Mutating a minibinder against a Clostridiales 2'-5' RNA ligase superfamily protein

The starting design is a 64-residue, four-helix minibinder that meets its target, a 2'-5' RNA ligase superfamily protein from a Clostridiales bacterium, mainly through its first three helices. All structures and binding effects described here are computed, and none has been measured.

Target sequence: MLCVIAKLSPDVNDKLSRLRETAMPQVRFSSPLYAHITLATYLPEDTEVFITACRKMLRDAHSFSVRYEKLEVLSETSILVAVPASSEPLSSLHNRIEMAFGEHLDRWTRGETWYPHTTLLCDPAADLNTLCNEIRKHFAPFEAHIEQIEFSRVEENGYNIVETVRLL

Starting design: MTEEEFDRFFGPYFAEPDFAELARGKSTEELIEMFRARARRQGISEEEFEEHVEEFRRKIEELR

Here is the predicted structure of the unmutated complex.
Amino acid sequence: MLCVIAKLSPDVNDKLSRLRETAMPQVRFSSPLYAHITLATYLPEDTEVFITACRKMLRDAHSFSVRYEKLEVLSETSILVAVPASSEPLSSLHNRIEMAFGEHLDRWTRGETWYPHTTLLCDPAADLNTLCNEIRKHFAPFEAHIEQIEFSRVEENGYNIVETVRLL
Amino acid sequence: MTEEEFDRFFGPYFAEPDFAELARGKSTEELIEMFRARARRQGISEEEFEEHVEEFRRKIEELR
């Protein structure tokens, strides 16, 4: 599968790391990927047409900022996320990809089930109820900048970046 | 458990690169046991979970 992400400015990685450390000094999880918002997960194995089309769609797109205003547990999972406030530029990027390739996207990255977020903790074994409340005590809203879109293959040997698009 | 309930409880993990990175350092059997523990916390019976074990295995192997 191929993941399409909006990559956040590097300062967000530090903010999320400090938040984890402050709230959970006793808990060790596998490090998440660097801070991002998943725009789409493309399921077909042949990705060349998809990447070529997305590069054309992104050619005229401008960089933008998003504001993170809350933390949530995603659906009924043990995935703790920061949720950006509504963002027309962010939704526009997702919607353009979905309009062209929606039937080939993972269900959780299309339609009304696409819910933009940045993961803090992703561990099925974790019990986040108490931890979520503790983490919220230390959370303050912040802005982040998006200027890169990454296309990455998830493979046994790693998360392999195959294309990066810089926004204007 | 219905297919919709399965998708609601477990589907989001397989759509995220963060979970793919978590999966890299663990065997397929270790990941199945993590999901089994989560299913217990959600009140899903062992029998219901066993009905889906091969689906979990398939989805985990697709990350590899």
């Amino acid at each position: 599968m191929l993941c399409v992400i909006a990559k956040l400015s590097p300062d967000v990685n530090d903010k999320l790391s400090r938040l984890r450390e402050t709230a959970m000094p006793q808990v060790r999880f596998s490090s998440p990927l660097y801070a991002h918002i998943t725009l789409a997960t493309y399921l077909p194995e042949d990705t060349e047409v998809f990447i070529t089309a997305c590069r054309k769609m992104l050619r005229d797109a401008h960089s933008f900022s998003v504001r993170y205003e809350k933390l949530e547990v995603l659906s009924e999972t043990s995935i703790l996320v920061a949720v950006p406030a509504s963002s027309e530029p962010l939704s526009s990027l997702h919607n353009r990809i979905e309009m062209a390739f929606g039937e080939h996207l993972d269900r959780w990255t299309r339609g009304e089930t696409w819910y933009p977020h940045t993961t803090l903790l992703c561990d099925p074994a974790a019990d986040l109820n108490t931890l979520c409340n503790e983490i919220r005590k230390h959370f303050a809203p912040f802005e982040a900048h998006i200027e890169q879109i990454e296309f990455s293959r998830v493979e046994e040997n790693g998360y392999n970046i195959v294309e990066t698009v810089r926004l204007l | 458990m219905t297919e919709e309930e399965f998708d609601r409880f477990f589907g989001p993990y397989f759509a995220e690169p963060d979970f793919a990175e978590l999966a890299r350092g663990k065997s397929t059997e270790e990941l199945i046991e993590m999901f089994r523990a989560r299913a217990r916390r959600q009140g899903i019976s062992e029998e219901e979970f066993e009905e889906h074990v091969e689906e979990f295995r398939r989805k985990i192997e697709e990350l590899r």

Helix 1 lies along the target loops carrying E76, T77, R107 and W108. Helix 2 and the loop before it reach the target strands around H36, T38 and T119, while helix 3 covers the loop at target P124. Mutations are always in the binder, and each mutant is compared with the parent sequence, the best design up to that point.

The first mutant is F9N+P17Y+R38Y. F9 rests on target E76, P17 on target C3, L33, H36 and Y159, and R38 on target T77 and P124, with a hydrogen bond to the E76 backbone. The combination is predicted to destabilize the complex severely, and no reliable pose emerges. Tyrosine may be too large for the proline's niche, but the three effects cannot be separated.

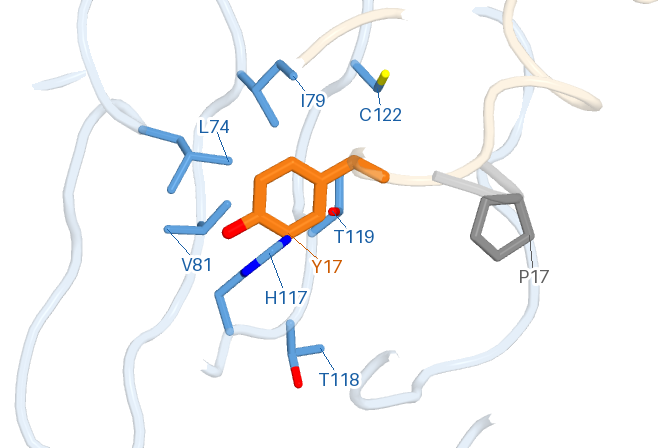
P17Y laid onto the starting pose near target I79, H117 and T119, with the old side chain gray, the new one orange and target residues blue. Throughout, dashed lines are the polar contacts of just the one model drawn; the text follows the consensus of the predictions, so the two can differ.

F35L shrinks a helix 3 residue that lies against target P124. This is expected to hurt. Leucine makes no steady target contact here, suggesting that the phenyl ring reaches the proline more easily.

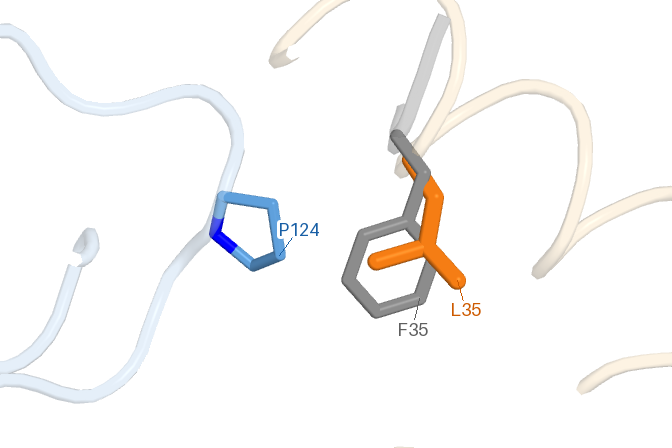
F35L beside target P124.

D18Y replaces a helix 2 aspartate that hydrogen-bonds to target H36 and the L33 backbone and touches T119 and C122. The mutation is expected to hurt badly, leaving no dependable pose. In this sequence, the ring apparently cannot make up for the polar contacts it removes.

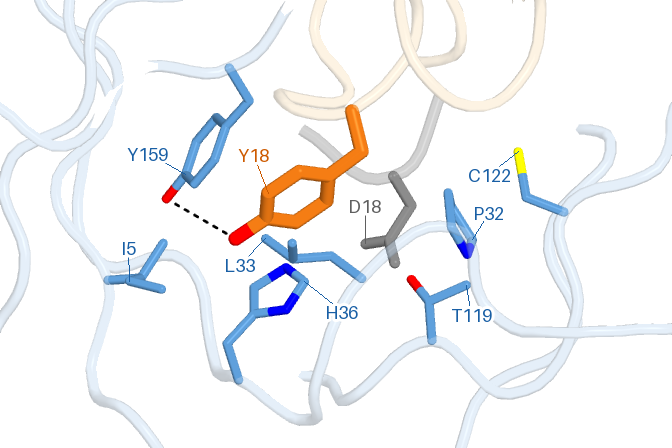
D18Y among target L33, H36, T119 and C122.

In Y13I+R24Y+Q42H, the original Y13 sits among target T77, I79, C122 and P124 and hydrogen-bonds to the S78 backbone. R24 meets target N157 and G158, while Q42 has no lasting contact. A large destabilization is predicted, with no convincing pose. Losing the well-connected tyrosine is a plausible cause, though it is not isolated.

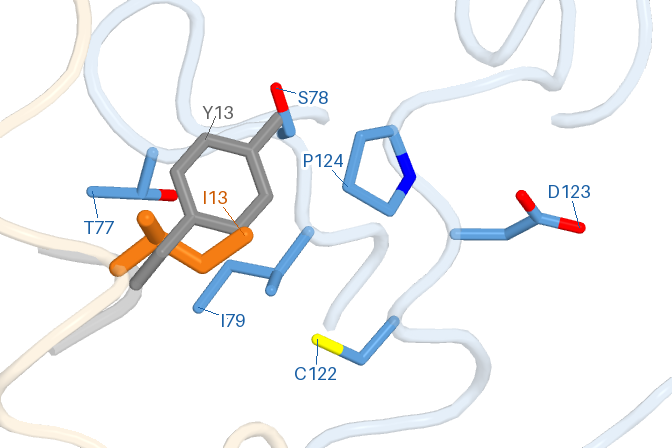
Y13I near target T77, S78, I79 and P124.

F9M+L22W+R24T alters the residues touching target E76, P124 and N157/G158, respectively. Together they are expected to hurt. W22 spreads over target S30 and C122 through P124 and bonds to the C122 backbone, but M9 and T24 only graze the target. Those losses may outweigh the gain.

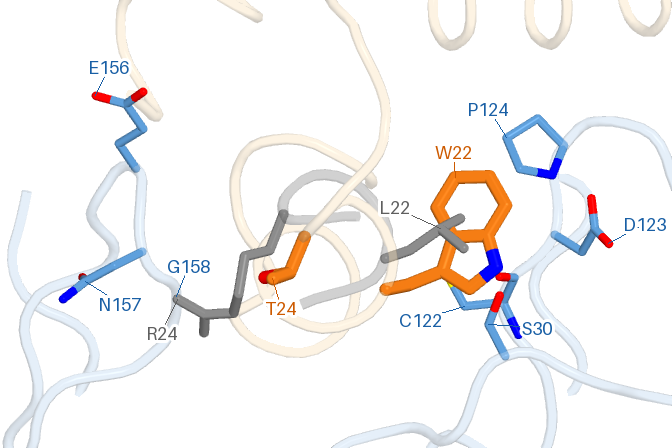
L22W and R24T with target S30, C122, P124, N157 and G158.

R38H changes the helix 3 arginine that bonds to the target E76 backbone and lies on T77 and P124. It is predicted to stabilize the complex greatly and joins the parent sequence. Histidine keeps all these contacts, and binder Q42 now reaches target E76. A compact ring may do the same job with less flexibility to lose, though the contacts alone hardly explain so large a gain.

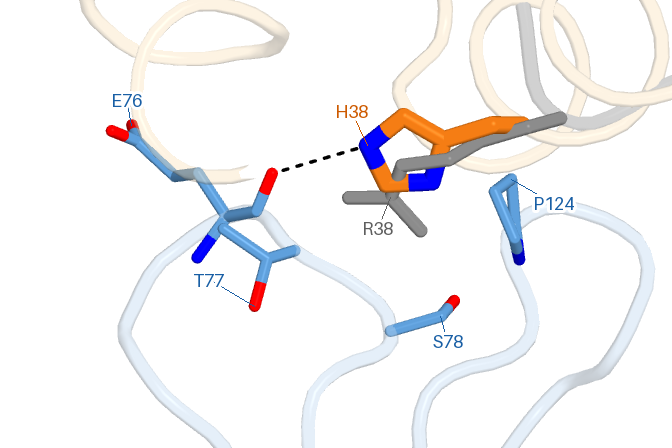
R38H beside target E76, T77 and P124.

D18E lengthens an aspartate that, in the new parent sequence, hydrogen-bonds to target S31, H36 and T119. The expected effect is to hurt. Glutamate still touches T119 but loses those bonds, and binder A15 loses its backbone bond to target T41. The extra methylene probably puts the carboxylate out of position.

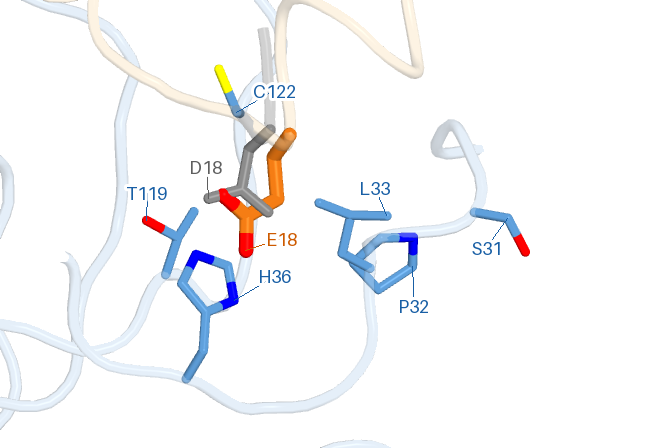
D18E near target S31, H36 and T119.

R41Y replaces a helix 3 arginine that hydrogen-bonds to target S78 and the backbone of P124, A125 and A126. The complex is predicted to be strongly destabilized. Tyrosine bonds to target D127 and N129 instead. Arginine can donate to several backbone carbonyls at once, which a single hydroxyl is unlikely to match.

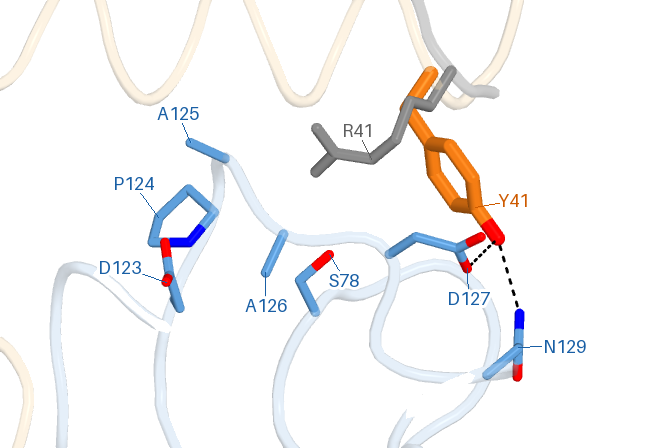
R41Y by the target loop from D123 to N129.

D18E+L22Q+F35L revisits D18, bonded to target S31, H36 and T119, and F35, resting on target P124. L22 only brushes target P32, C122 and P124. Predicted stability is essentially unchanged, so the parent sequence stays. E18 bonds to target S31 and the L33 backbone, Q22 bonds to the C122 backbone, and L35 reaches P124. Since D18E and F35L were each unfavorable alone, Q22 may compensate, although F35L was tested before R38H.

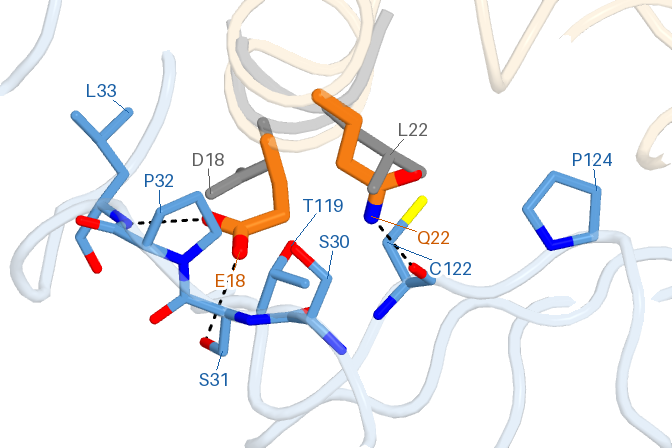
D18E and L22Q with target S31, L33, T119 and C122.

In D7E+E16W+R24E, the original D7 forms a salt bridge with target R107 and hydrogen bonds with W108. E16 bonds to target T38, and R24 lies on target E156 and G158. This mutant is expected to hurt. W16 finds target C3, V154, G158 and Y159, but both new glutamates scarcely reach the target. Added hydrophobic contact seems not to repay the lost polar ones.

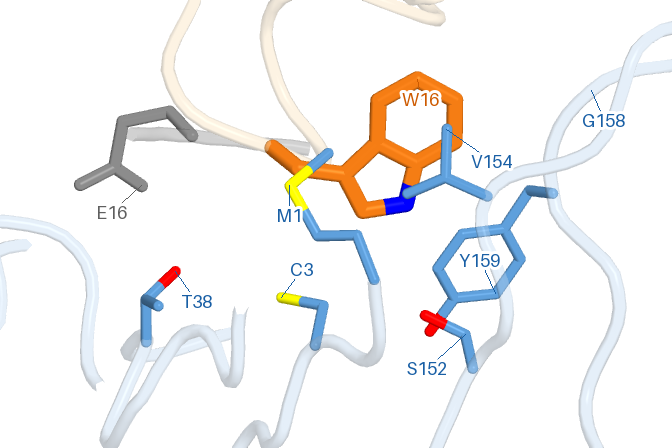
E16W near target C3, T38, V154 and Y159.

D7L changes only the helix 1 aspartate paired with target R107 and W108. It is predicted to destabilize the complex. Leucine makes little contact with either. As glutamate also loses this grip, the site probably needs both the charge and the short reach of aspartate.

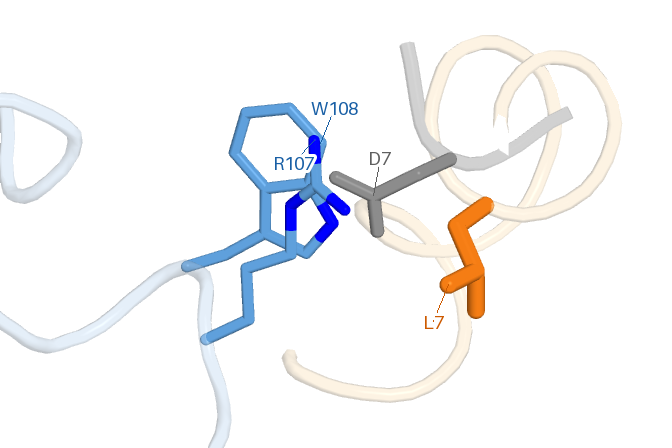
D7L beside target R107 and W108.

F14V shrinks a helix 1 residue with only marginal contact to target M1. The change is expected to hurt. Valine is just as marginal, while binder R8 and F9 stop packing on target E76. The effect may be indirect, with phenylalanine supporting the binder's own fold.

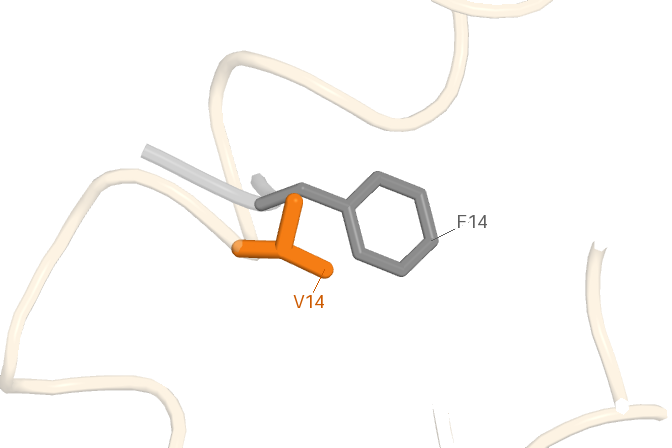
F14V, with no target residue near enough to draw.

E21V+R24M+A37Q changes E21, which lies on target P32 and L33, R24, on target E156 and G158, and A37, which skims target P124 and A125. The set is expected to help and is carried forward. V21 contacts target P32 and Y159, M24 contacts V154 and G158, and Q37 settles on A125. Uncharged side chains plausibly suit the hydrophobic patch facing helix 2, but no single mutation can take the credit.

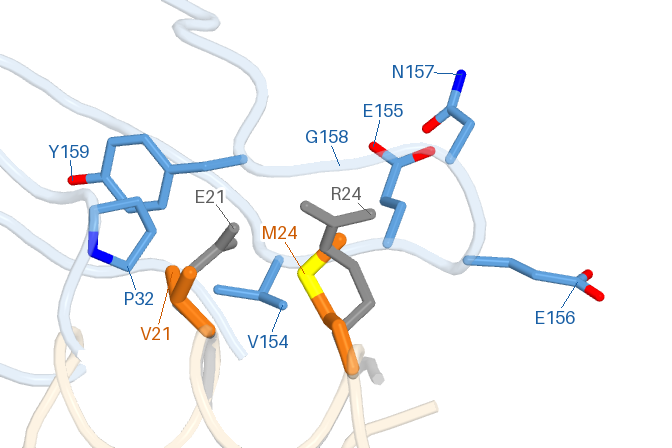
E21V and R24M near target P32, V154, G158 and Y159.

F14I returns to the phenylalanine at the edge of target M1. Here the prediction is a large destabilization. Isoleucine hardly touches M1, and binder R8 and F9 again lose their packing on target E76. Both substitutes are smaller and beta-branched, so either lost core packing or poorer helix formation could shift helix 1.

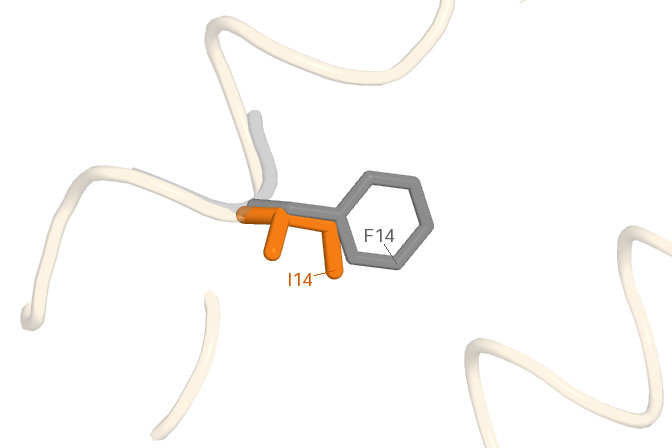
F14I, with no target residue in drawing range.

F9H+D18Y+F56I alters F9, on target E76, D18, bonded to target S31 and H36, and F56, a helix 4 residue with no steady target contact. The mutant is predicted to stabilize the complex and becomes the parent sequence. H9 stays on E76, and I56 remains off the interface. Y18 packs against target P32, T119, L121 and C122 and bonds to the L120 backbone. D18Y was highly unfavorable in the starting design, so its fit seems to depend on the accompanying or earlier mutations, and its own contribution is unknown.

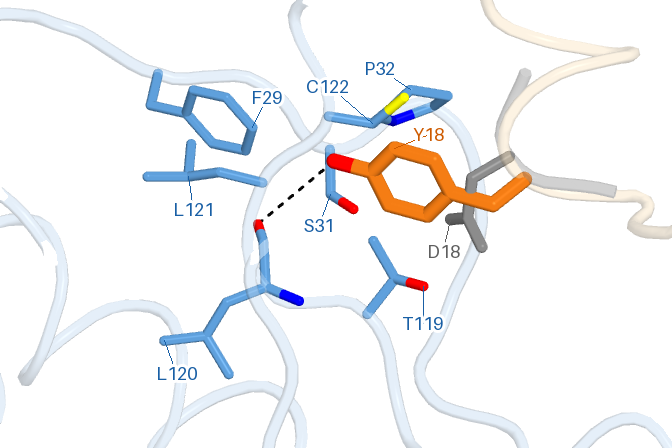
D18Y among target P32, T119, L120, L121 and C122.

Y13R replaces the helix 1 tyrosine that bonds to the target S78 backbone and lies among T77, I79, C122 and P124. It is expected to hurt substantially. Arginine makes only glancing contacts, and binder Y18 loses its bond to target L120. This largely nonpolar site likely prefers a flat ring with a hydroxyl to a flexible, charged chain.

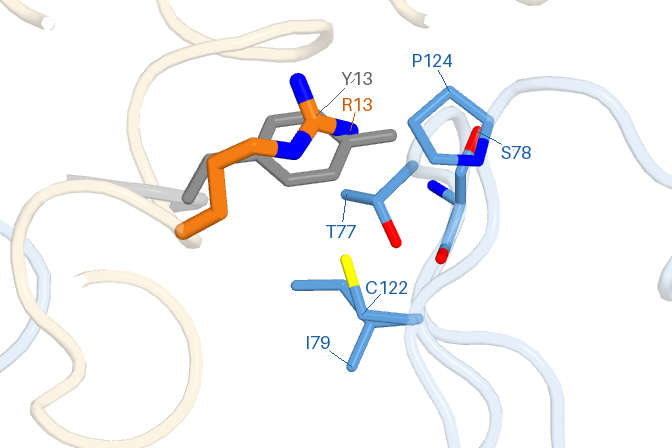
Y13R near target T77, S78, I79, C122 and P124.

F19L trims a helix 2 residue that now touches target C122 and P124. A sharp loss of stability is predicted. Leucine keeps C122 but loses P124, suggesting that the ring is needed to span both.

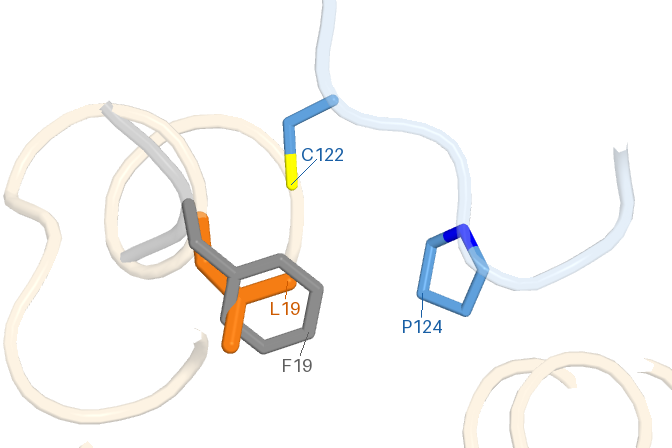
F19L beside target C122 and P124.

V21I adds a methyl group to a residue resting on target P32, V154 and Y159. It is expected to make no real difference and is not kept. Isoleucine adds target L33, while binder L22 loses target P32, so the changes may cancel.

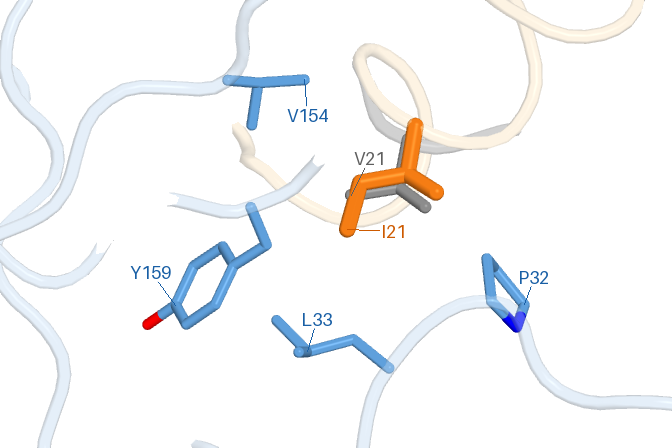
V21I with target P32, L33, V154 and Y159.

The best design overall carries F9H+D18Y+E21V+R24M+A37Q+R38H+F56I. Its interface is modelled with confidence, and it is predicted to form a far more stable complex than the starting design.

Final design: MTEEEFDRHFGPYFAEPYFAVLAMGKSTEELIEMFRQHARRQGISEEEFEEHVEEIRRKIEELR

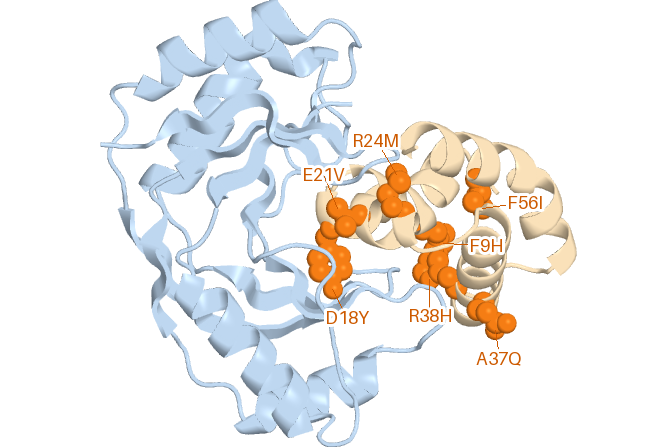
The final complex, with the target pale blue, the binder pale orange and side chains that differ from the start as orange spheres.

The predictions favor a binder that surrounds the target's C122 to P124 stretch with rings: Y13, F19, H38 and, less decisively, F35. They also favor precise polar partners, with D7 against target R107 and W108, and R41 along the target backbone from P124 to A126. The target patch at P32, V154 and Y159 appears to suit valine or isoleucine at binder position 21 and methionine at 24, though the gain there came from a combined mutant. Position 18 depends on context: aspartate fits the earlier designs, and tyrosine fits the final one.

The predictions argue against replacing D7 with leucine, R41 with tyrosine, Y13 with arginine or F19 with leucine. They also disfavor small branched residues in place of F14, which seems to matter despite making almost no contact with the target.